An arginine flanked by two phenylalanines, on a helix near the end of the chain, is the most distinctive residue of this binding site. The target is a DNA-binding MarR family transcriptional regulator from Vibrionaceae, and the binder is a three-helix minibinder of 79 residues.

Target sequence: MFVCGVMQRMYRNRAQAELSRQNLMTLEMASALVALEEFQPMSQQALADAVCTERSVAKRMVDNLEKRGFVKVSKNATNQRLKMLSMTEGGTEALNKVHQIMTNLHKEFFACLSESEAAEFFRLVRKLTFGNHGH

Starting binder: SDLMRLLKEQAQFLLEVAASSLVASAGPEGKEIAERLIRRFAEVMMESNSLSVEEFMRRMNEVFDQFERDAEEFRRRQQ

All structures and binding outcomes here come from computation, not measurement. Each round makes one or more replacements in the incumbent, the best design so far, and is compared with it. Target residues are always marked as such; all others belong to the binder.

## Round 1: Positions 64 and 68

Q: What does F64M+E68D, in helix 3, do to the starting design?

A: The pair is predicted to be deleterious. Originally, F64 rests against target F122, R126 and F130, while E68 touches target F122 and forms a salt bridge with target R126. The variant cannot be placed reliably, so its contacts are unknown. Losing the ring, shortening the acid or both may be responsible.

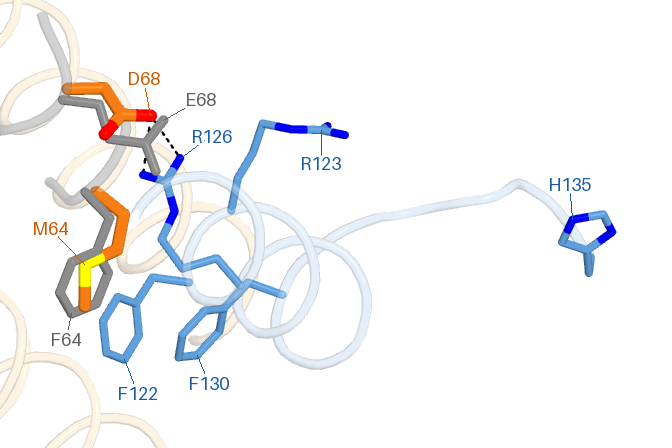
F64M+E68D beside target F122, R123, R126 and F130, with old side chains gray, new ones orange and target residues blue. Each close-up shows one of several predicted models, with close polar atoms joined by dashes; some don't hold up in repeat predictions, and the text doesn't count them.

## Round 2: Positions 64 and 67

Q: How does F64E+F67H, in the same helix, compare?

A: It ranks far lower, and the starting design stays. Both phenylalanines lie against target F122, and without them the model settles on no dependable binding geometry. Charged or polar groups probably suit this aromatic surface poorly, though the two effects cannot be separated.

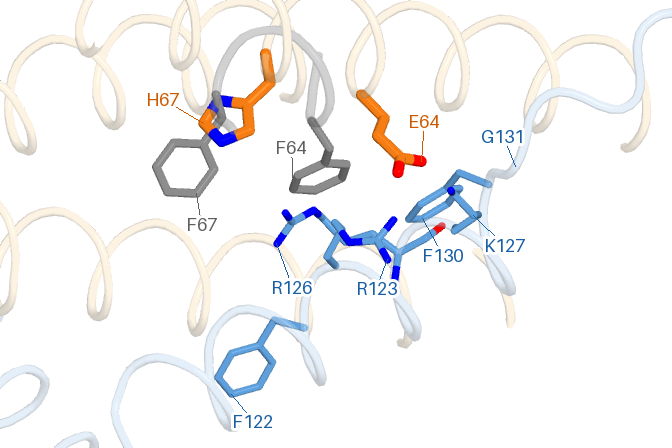
F64E+F67H near target F122, R126 and F130.

## Round 3: Positions 35 and 67

Q: What follows from E35R+F67Y, in helices 2 and 3?

A: The variant outperforms the start in silico and becomes the incumbent. E35 holds a negative charge near target E38, whereas R35 lies against that residue and forms a salt bridge. Y67 keeps the ring contact with target F122. Turning repulsion into attraction is a plausible explanation, but neither replacement is tested alone.

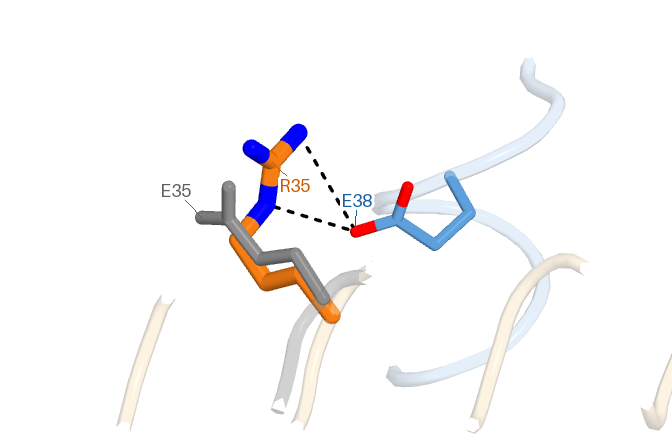
E35R beside target E38.

## Round 4: Position 65

Q: D65E lengthens a helix 3 acid by one carbon. What happens?

A: The modelled interaction gets much stronger, and E65 is carried forward. Both acids form a salt bridge with target R126, but glutamate also packs along the arginine. Elsewhere, M46 gains contact with target D49 and R75 with target E115, while A24 leaves target K107 and N61 loses a backbone hydrogen bond to target R126. The extra reach may let the helix sit more favorably.

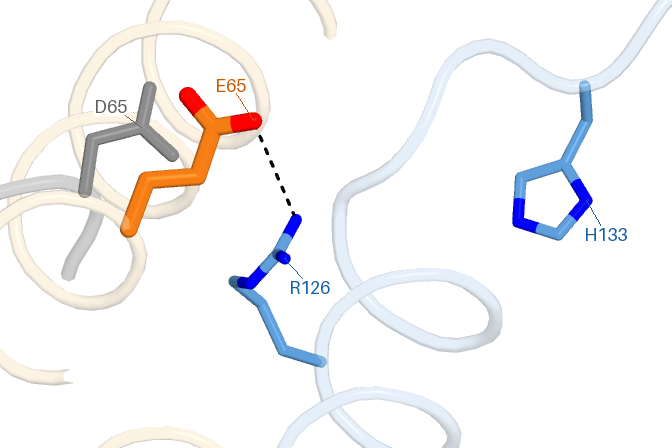
D65E with target R126 and H133.

## Round 5: Position 57

Q: What is the effect of M57L, in helix 3?

A: It is predicted to be neutral, so M57 stays. Leucine meets target F130 as methionine does, suggesting that either hydrophobic side chain serves. The contact between M46 and target D49 disappears at no evident cost.

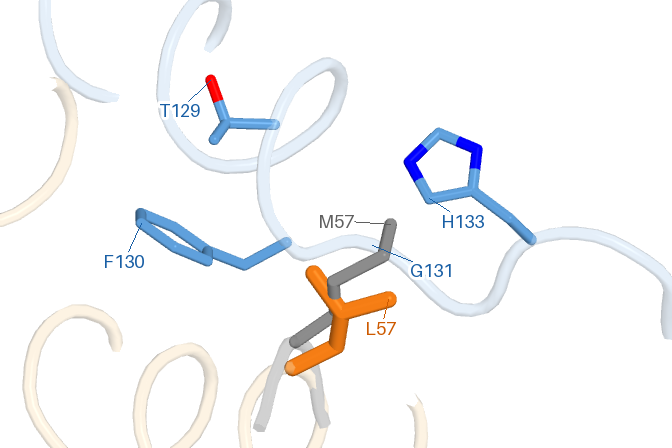
M57L near target F130 and H133.

## Round 6: Position 61

Q: How does helix 3 respond to N61W?

A: The calculation strongly disfavors it, and N61 remains. Asparagine hydrogen-bonds to target R126 and touches target F130. Tryptophan instead spreads over target K127, F130 and G131, and target R126 also loses its contacts with L14 and E65. The bulky ring appears to disrupt the network around that arginine, and new contacts from E54 and M57 to target H133 do not compensate.

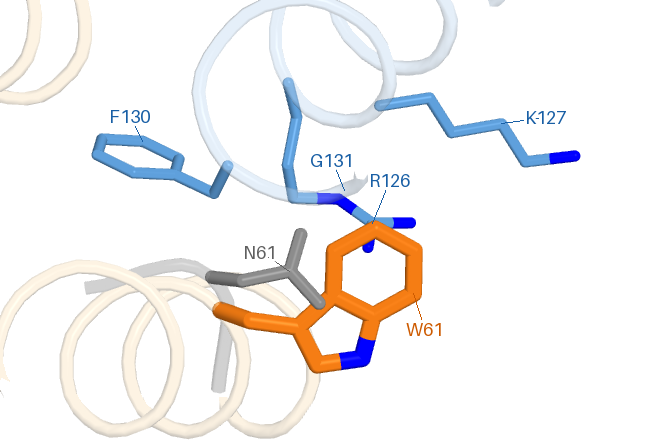
N61W among target R126, K127, F130 and G131.

## Round 7: Positions 22 and 24

Q: What comes of L22P+A24R, in the loop after helix 1?

A: The pair ranks higher and joins the incumbent. L22 has no lasting target contact, and A24 only grazes target T103. Now P22 rests on target H106, while R24 lies against target H99 and hydrogen-bonds to it. Hydrogen bonds also appear from the V17 backbone to target H106 and from S20 to target Y11, although E65 loses its salt bridge. Proline may stiffen the loop while arginine adds reach, but their shares are unknown.

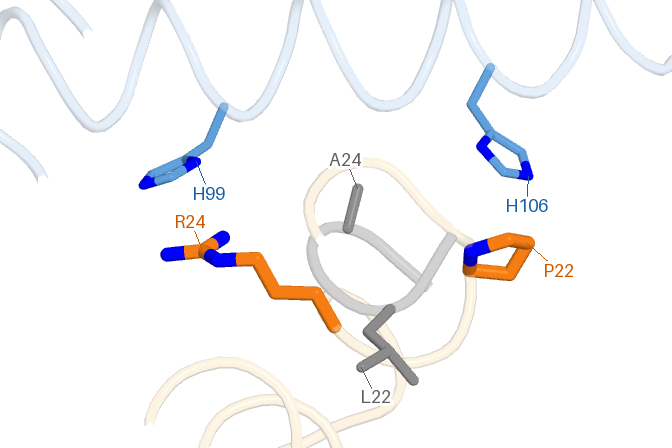
L22P+A24R with target H99 and H106, the old binder superimposed on the new pose.

## Round 8: Positions 24 and 35

Q: Where does R24L+R35K, in the loop and helix 2, rank?

A: It ranks about level, so both arginines stay. K35 preserves the salt bridge with target E38, as another positive side chain reasonably would. L24 gives up target H99, while P22 gains contact with target K107 and I38 with target E38. Gains and losses may offset each other.

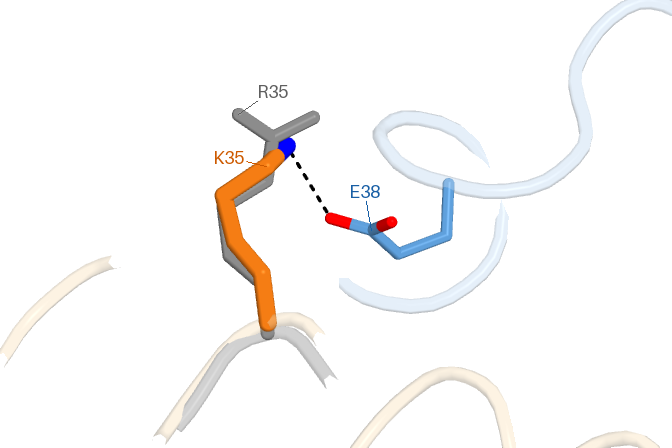
R35K next to target E38.

## Round 9: Positions 11 and 13

Q: What does A11I+F13T do in helix 1?

A: The modelled interaction gets much weaker, and the pair is dropped. I11 touches target F130 as alanine does. F13 covers target Q8 and Y11, whereas T13 hydrogen-bonds to the glutamine and abandons the tyrosine. Q10 also loses target T129, and L14 loses target V125. Crowding by isoleucine and loss of the ring are both possible causes.

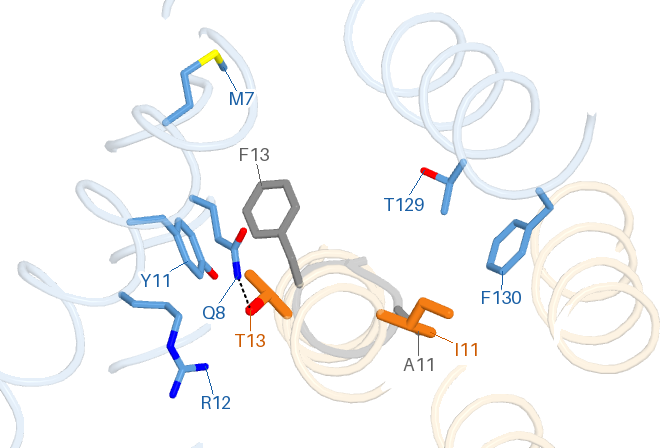
A11I+F13T with target Q8, Y11, T129 and F130.

## Round 10: Position 42

Q: How does A42I, in helix 2, fare?

A: It is predicted to be beneficial and is kept. Alanine reaches only target F39, while isoleucine also meets target A35. The larger hydrophobic side chain probably fills spare room there, outweighing the lost contact between M46 and target D49.

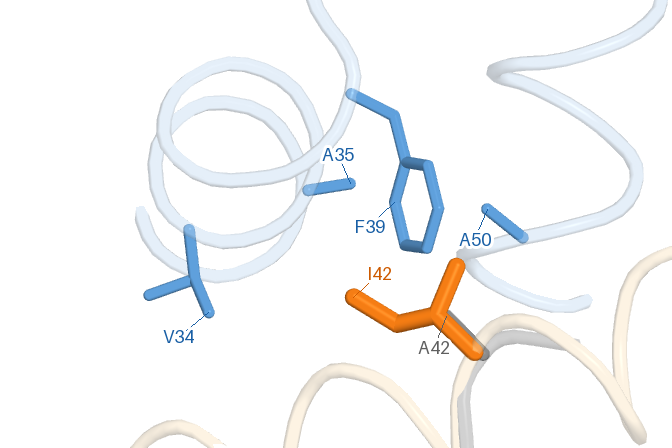
A42I among target V34, A35, F39 and A50.

## Round 11: Position 38

Q: And I38A, one turn earlier?

A: The ranking hardly moves, and I38 stays. Isoleucine sits against target V34, which alanine only brushes. That contact may contribute little, or new ones, such as V17 with target F122 and R35 with target E37, may make up for it.

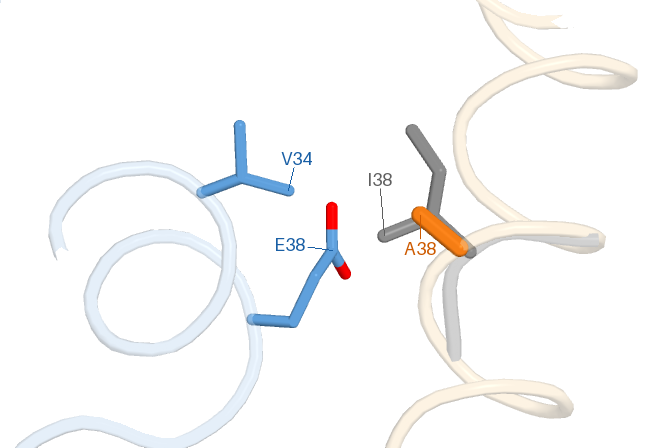
I38A near target V34 and E38.

## Round 12: Positions 9 and 14

Q: What is predicted for E9F+L14V, in helix 1?

A: The pair underperforms in silico and is set aside. L14 nestles among target F122, V125, R126 and F130, but the shorter valine scarcely reaches target V125. F9 trades a backbone hydrogen bond to target Q8 for packing against it. Underfilling the hydrophobic patch is a likely cost, although the effect of L14V is not isolated.

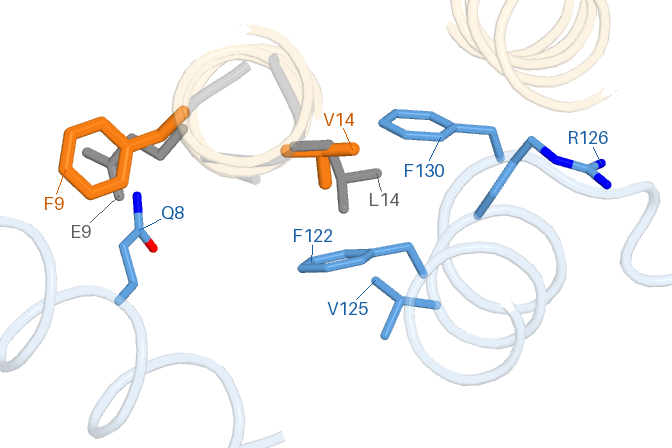
E9F+L14V with target Q8, F122, V125, R126 and F130.

## Round 13: Position 39

Q: What difference does R39N make in helix 2?

A: The calculation has no clear preference, so R39 remains. Arginine forms a salt bridge with target E38 and leans on target F39. Asparagine still hydrogen-bonds to the glutamate and touches the ring, so a positive charge seems dispensable here.

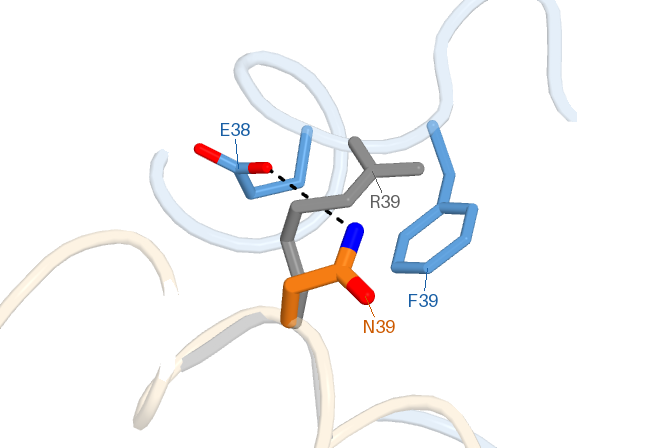
R39N beside target E38 and F39.

## Round 14: Position 56

Q: How does F56E, in helix 3, compare with the incumbent?

A: It ranks lower and is discarded. F56 only skims target F130, and E56 makes no consistent target contact, so direct contacts explain little. The phenylalanine may instead support the binder's own fold, which would fit the loss of contact between L7 and target F130.

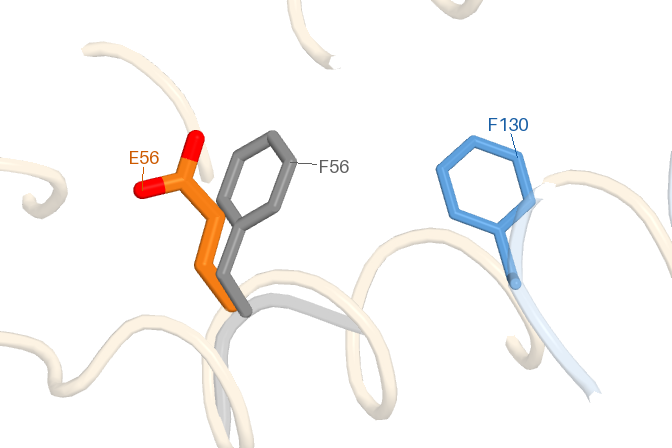
F56E near target F130.

## Round 15: Positions 9 and 65

Q: What results from E9R+E65D, in helices 1 and 3?

A: The pair is disfavored by the calculation, and the incumbent stands. R9 loses the backbone hydrogen bond to target Q8, and L7 slips off target F130. D65 still touches target R126 and even restores the salt bridge, so its contacts do not explain the decline. The direction agrees with round 4, but either replacement could contribute.

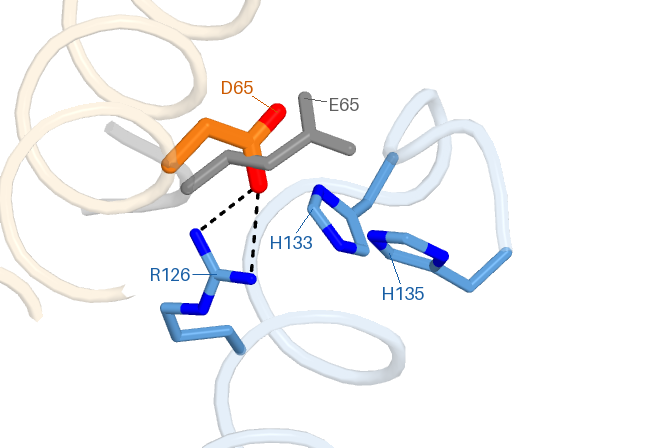
E65D with target R126, H133 and H135.

## Round 16: Position 16

Q: What happens with E16Y, in helix 1?

A: The modelled interaction is essentially unchanged, and E16 stays. Glutamate forms a salt bridge with target R12, whereas tyrosine meets target L27 and hydrogen-bonds to target S31. One set of partners apparently substitutes for the other.

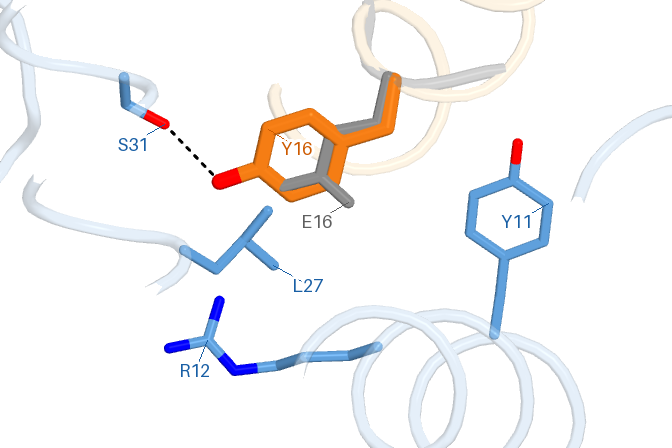
E16Y among target Y11, R12, L27 and S31.

## Round 17: Position 65

Q: How does E65W, in helix 3, perform?

A: It matches the incumbent in silico and is not adopted. Like glutamate, tryptophan lies along target R126, and it also reaches target H135. Together with the aspartate variants, this suggests that reach matters more here than negative charge.

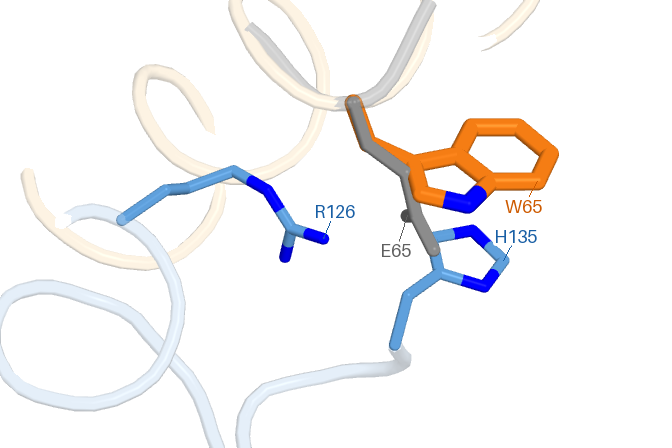
E65W beside target R126 and H135.

## Round 18: Position 68

Q: What does E68M do, one turn further along?

A: It is predicted to be deleterious, so E68 is retained. Methionine keeps the contacts with target F122 and R123 but loses both packing and the salt bridge with target R126. E65 regains its own bridge to that arginine, while R75 leaves target E115. The charge at position 68 seems hard to replace.

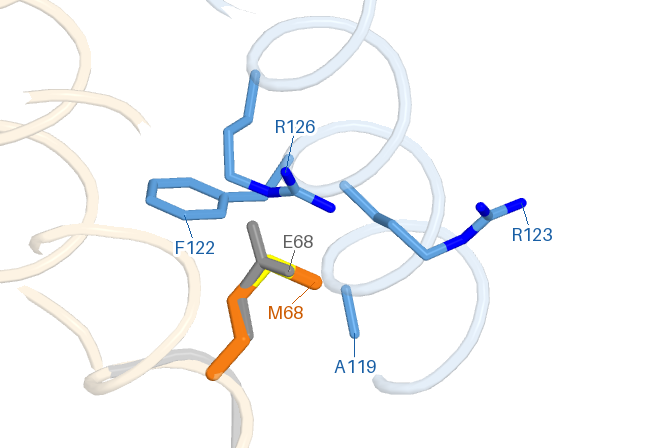
E68M with target A119, F122, R123 and R126.

## Round 19: Position 67

Q: Where does Y67H, in helix 3, rank?

A: It ranks lower, and Y67 stays. Tyrosine rests on target F122, a contact that histidine fails to hold. The hydrogen bonds from Q10 to target T129 and from S20 to target Y11 also vanish. The smaller, more polar ring probably covers this spot less well than tyrosine or phenylalanine.

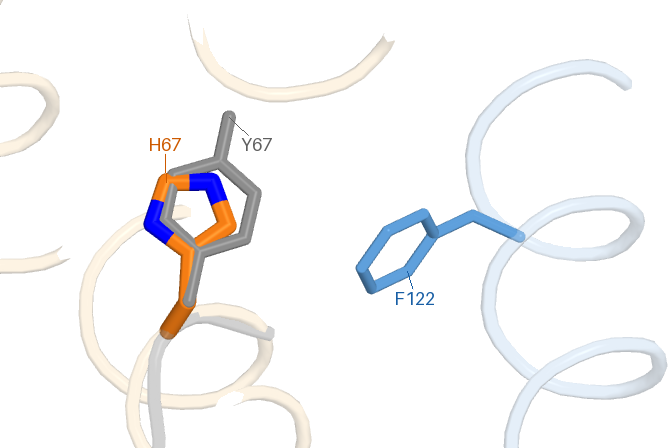
Y67H beside target F122.

## The resulting design

The best design overall is the incumbent from round 10, carrying L22P+A24R+E35R+A42I+D65E+F67Y. It ranks far higher than the start, and its interface is predicted with confidence.

Final binder: SDLMRLLKEQAQFLLEVAASSPVRSAGPEGKEIARRLIRRFIEVMMESNSLSVEEFMRRMNEVFEQYERDAEEFRRRQQ

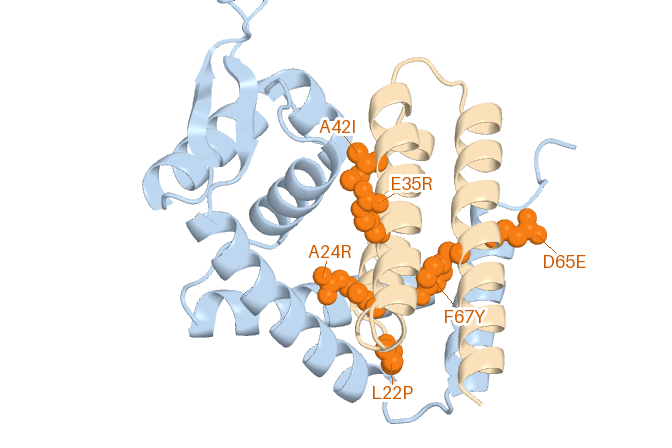
The whole final complex, with the target pale blue, the binder pale orange and side chains that differ from the start as orange spheres.

## What this target wants

The predictions favor substantial hydrophobic cover around target F122, V125 and F130: leucine at 14, phenylalanine at 64 and a six-membered aromatic ring at 67. Within that patch, target R126 is best served by a compact hydrogen-bonding residue at 61, glutamate at 68 and a side chain longer than aspartate at 65.

On helix 2, the calculation prefers isoleucine to alanine at 42, against target A35 and F39. Higher-ranking designs also have a positive charge at 35 facing target E38, an aromatic ring at 13 against target Y11, and proline and arginine at loop positions 22 and 24. The evidence for those positions, as for 14 and 64, comes only from paired replacements. Positions 16, 38, 39 and 57 tolerate the alternatives tried.

The predictions argue against tryptophan at 61, an acid at 56, histidine at 67 and removing the charge at 68. They also disfavor variants that shrink the hydrophobic side chains facing the target's pair of phenylalanines or make them polar.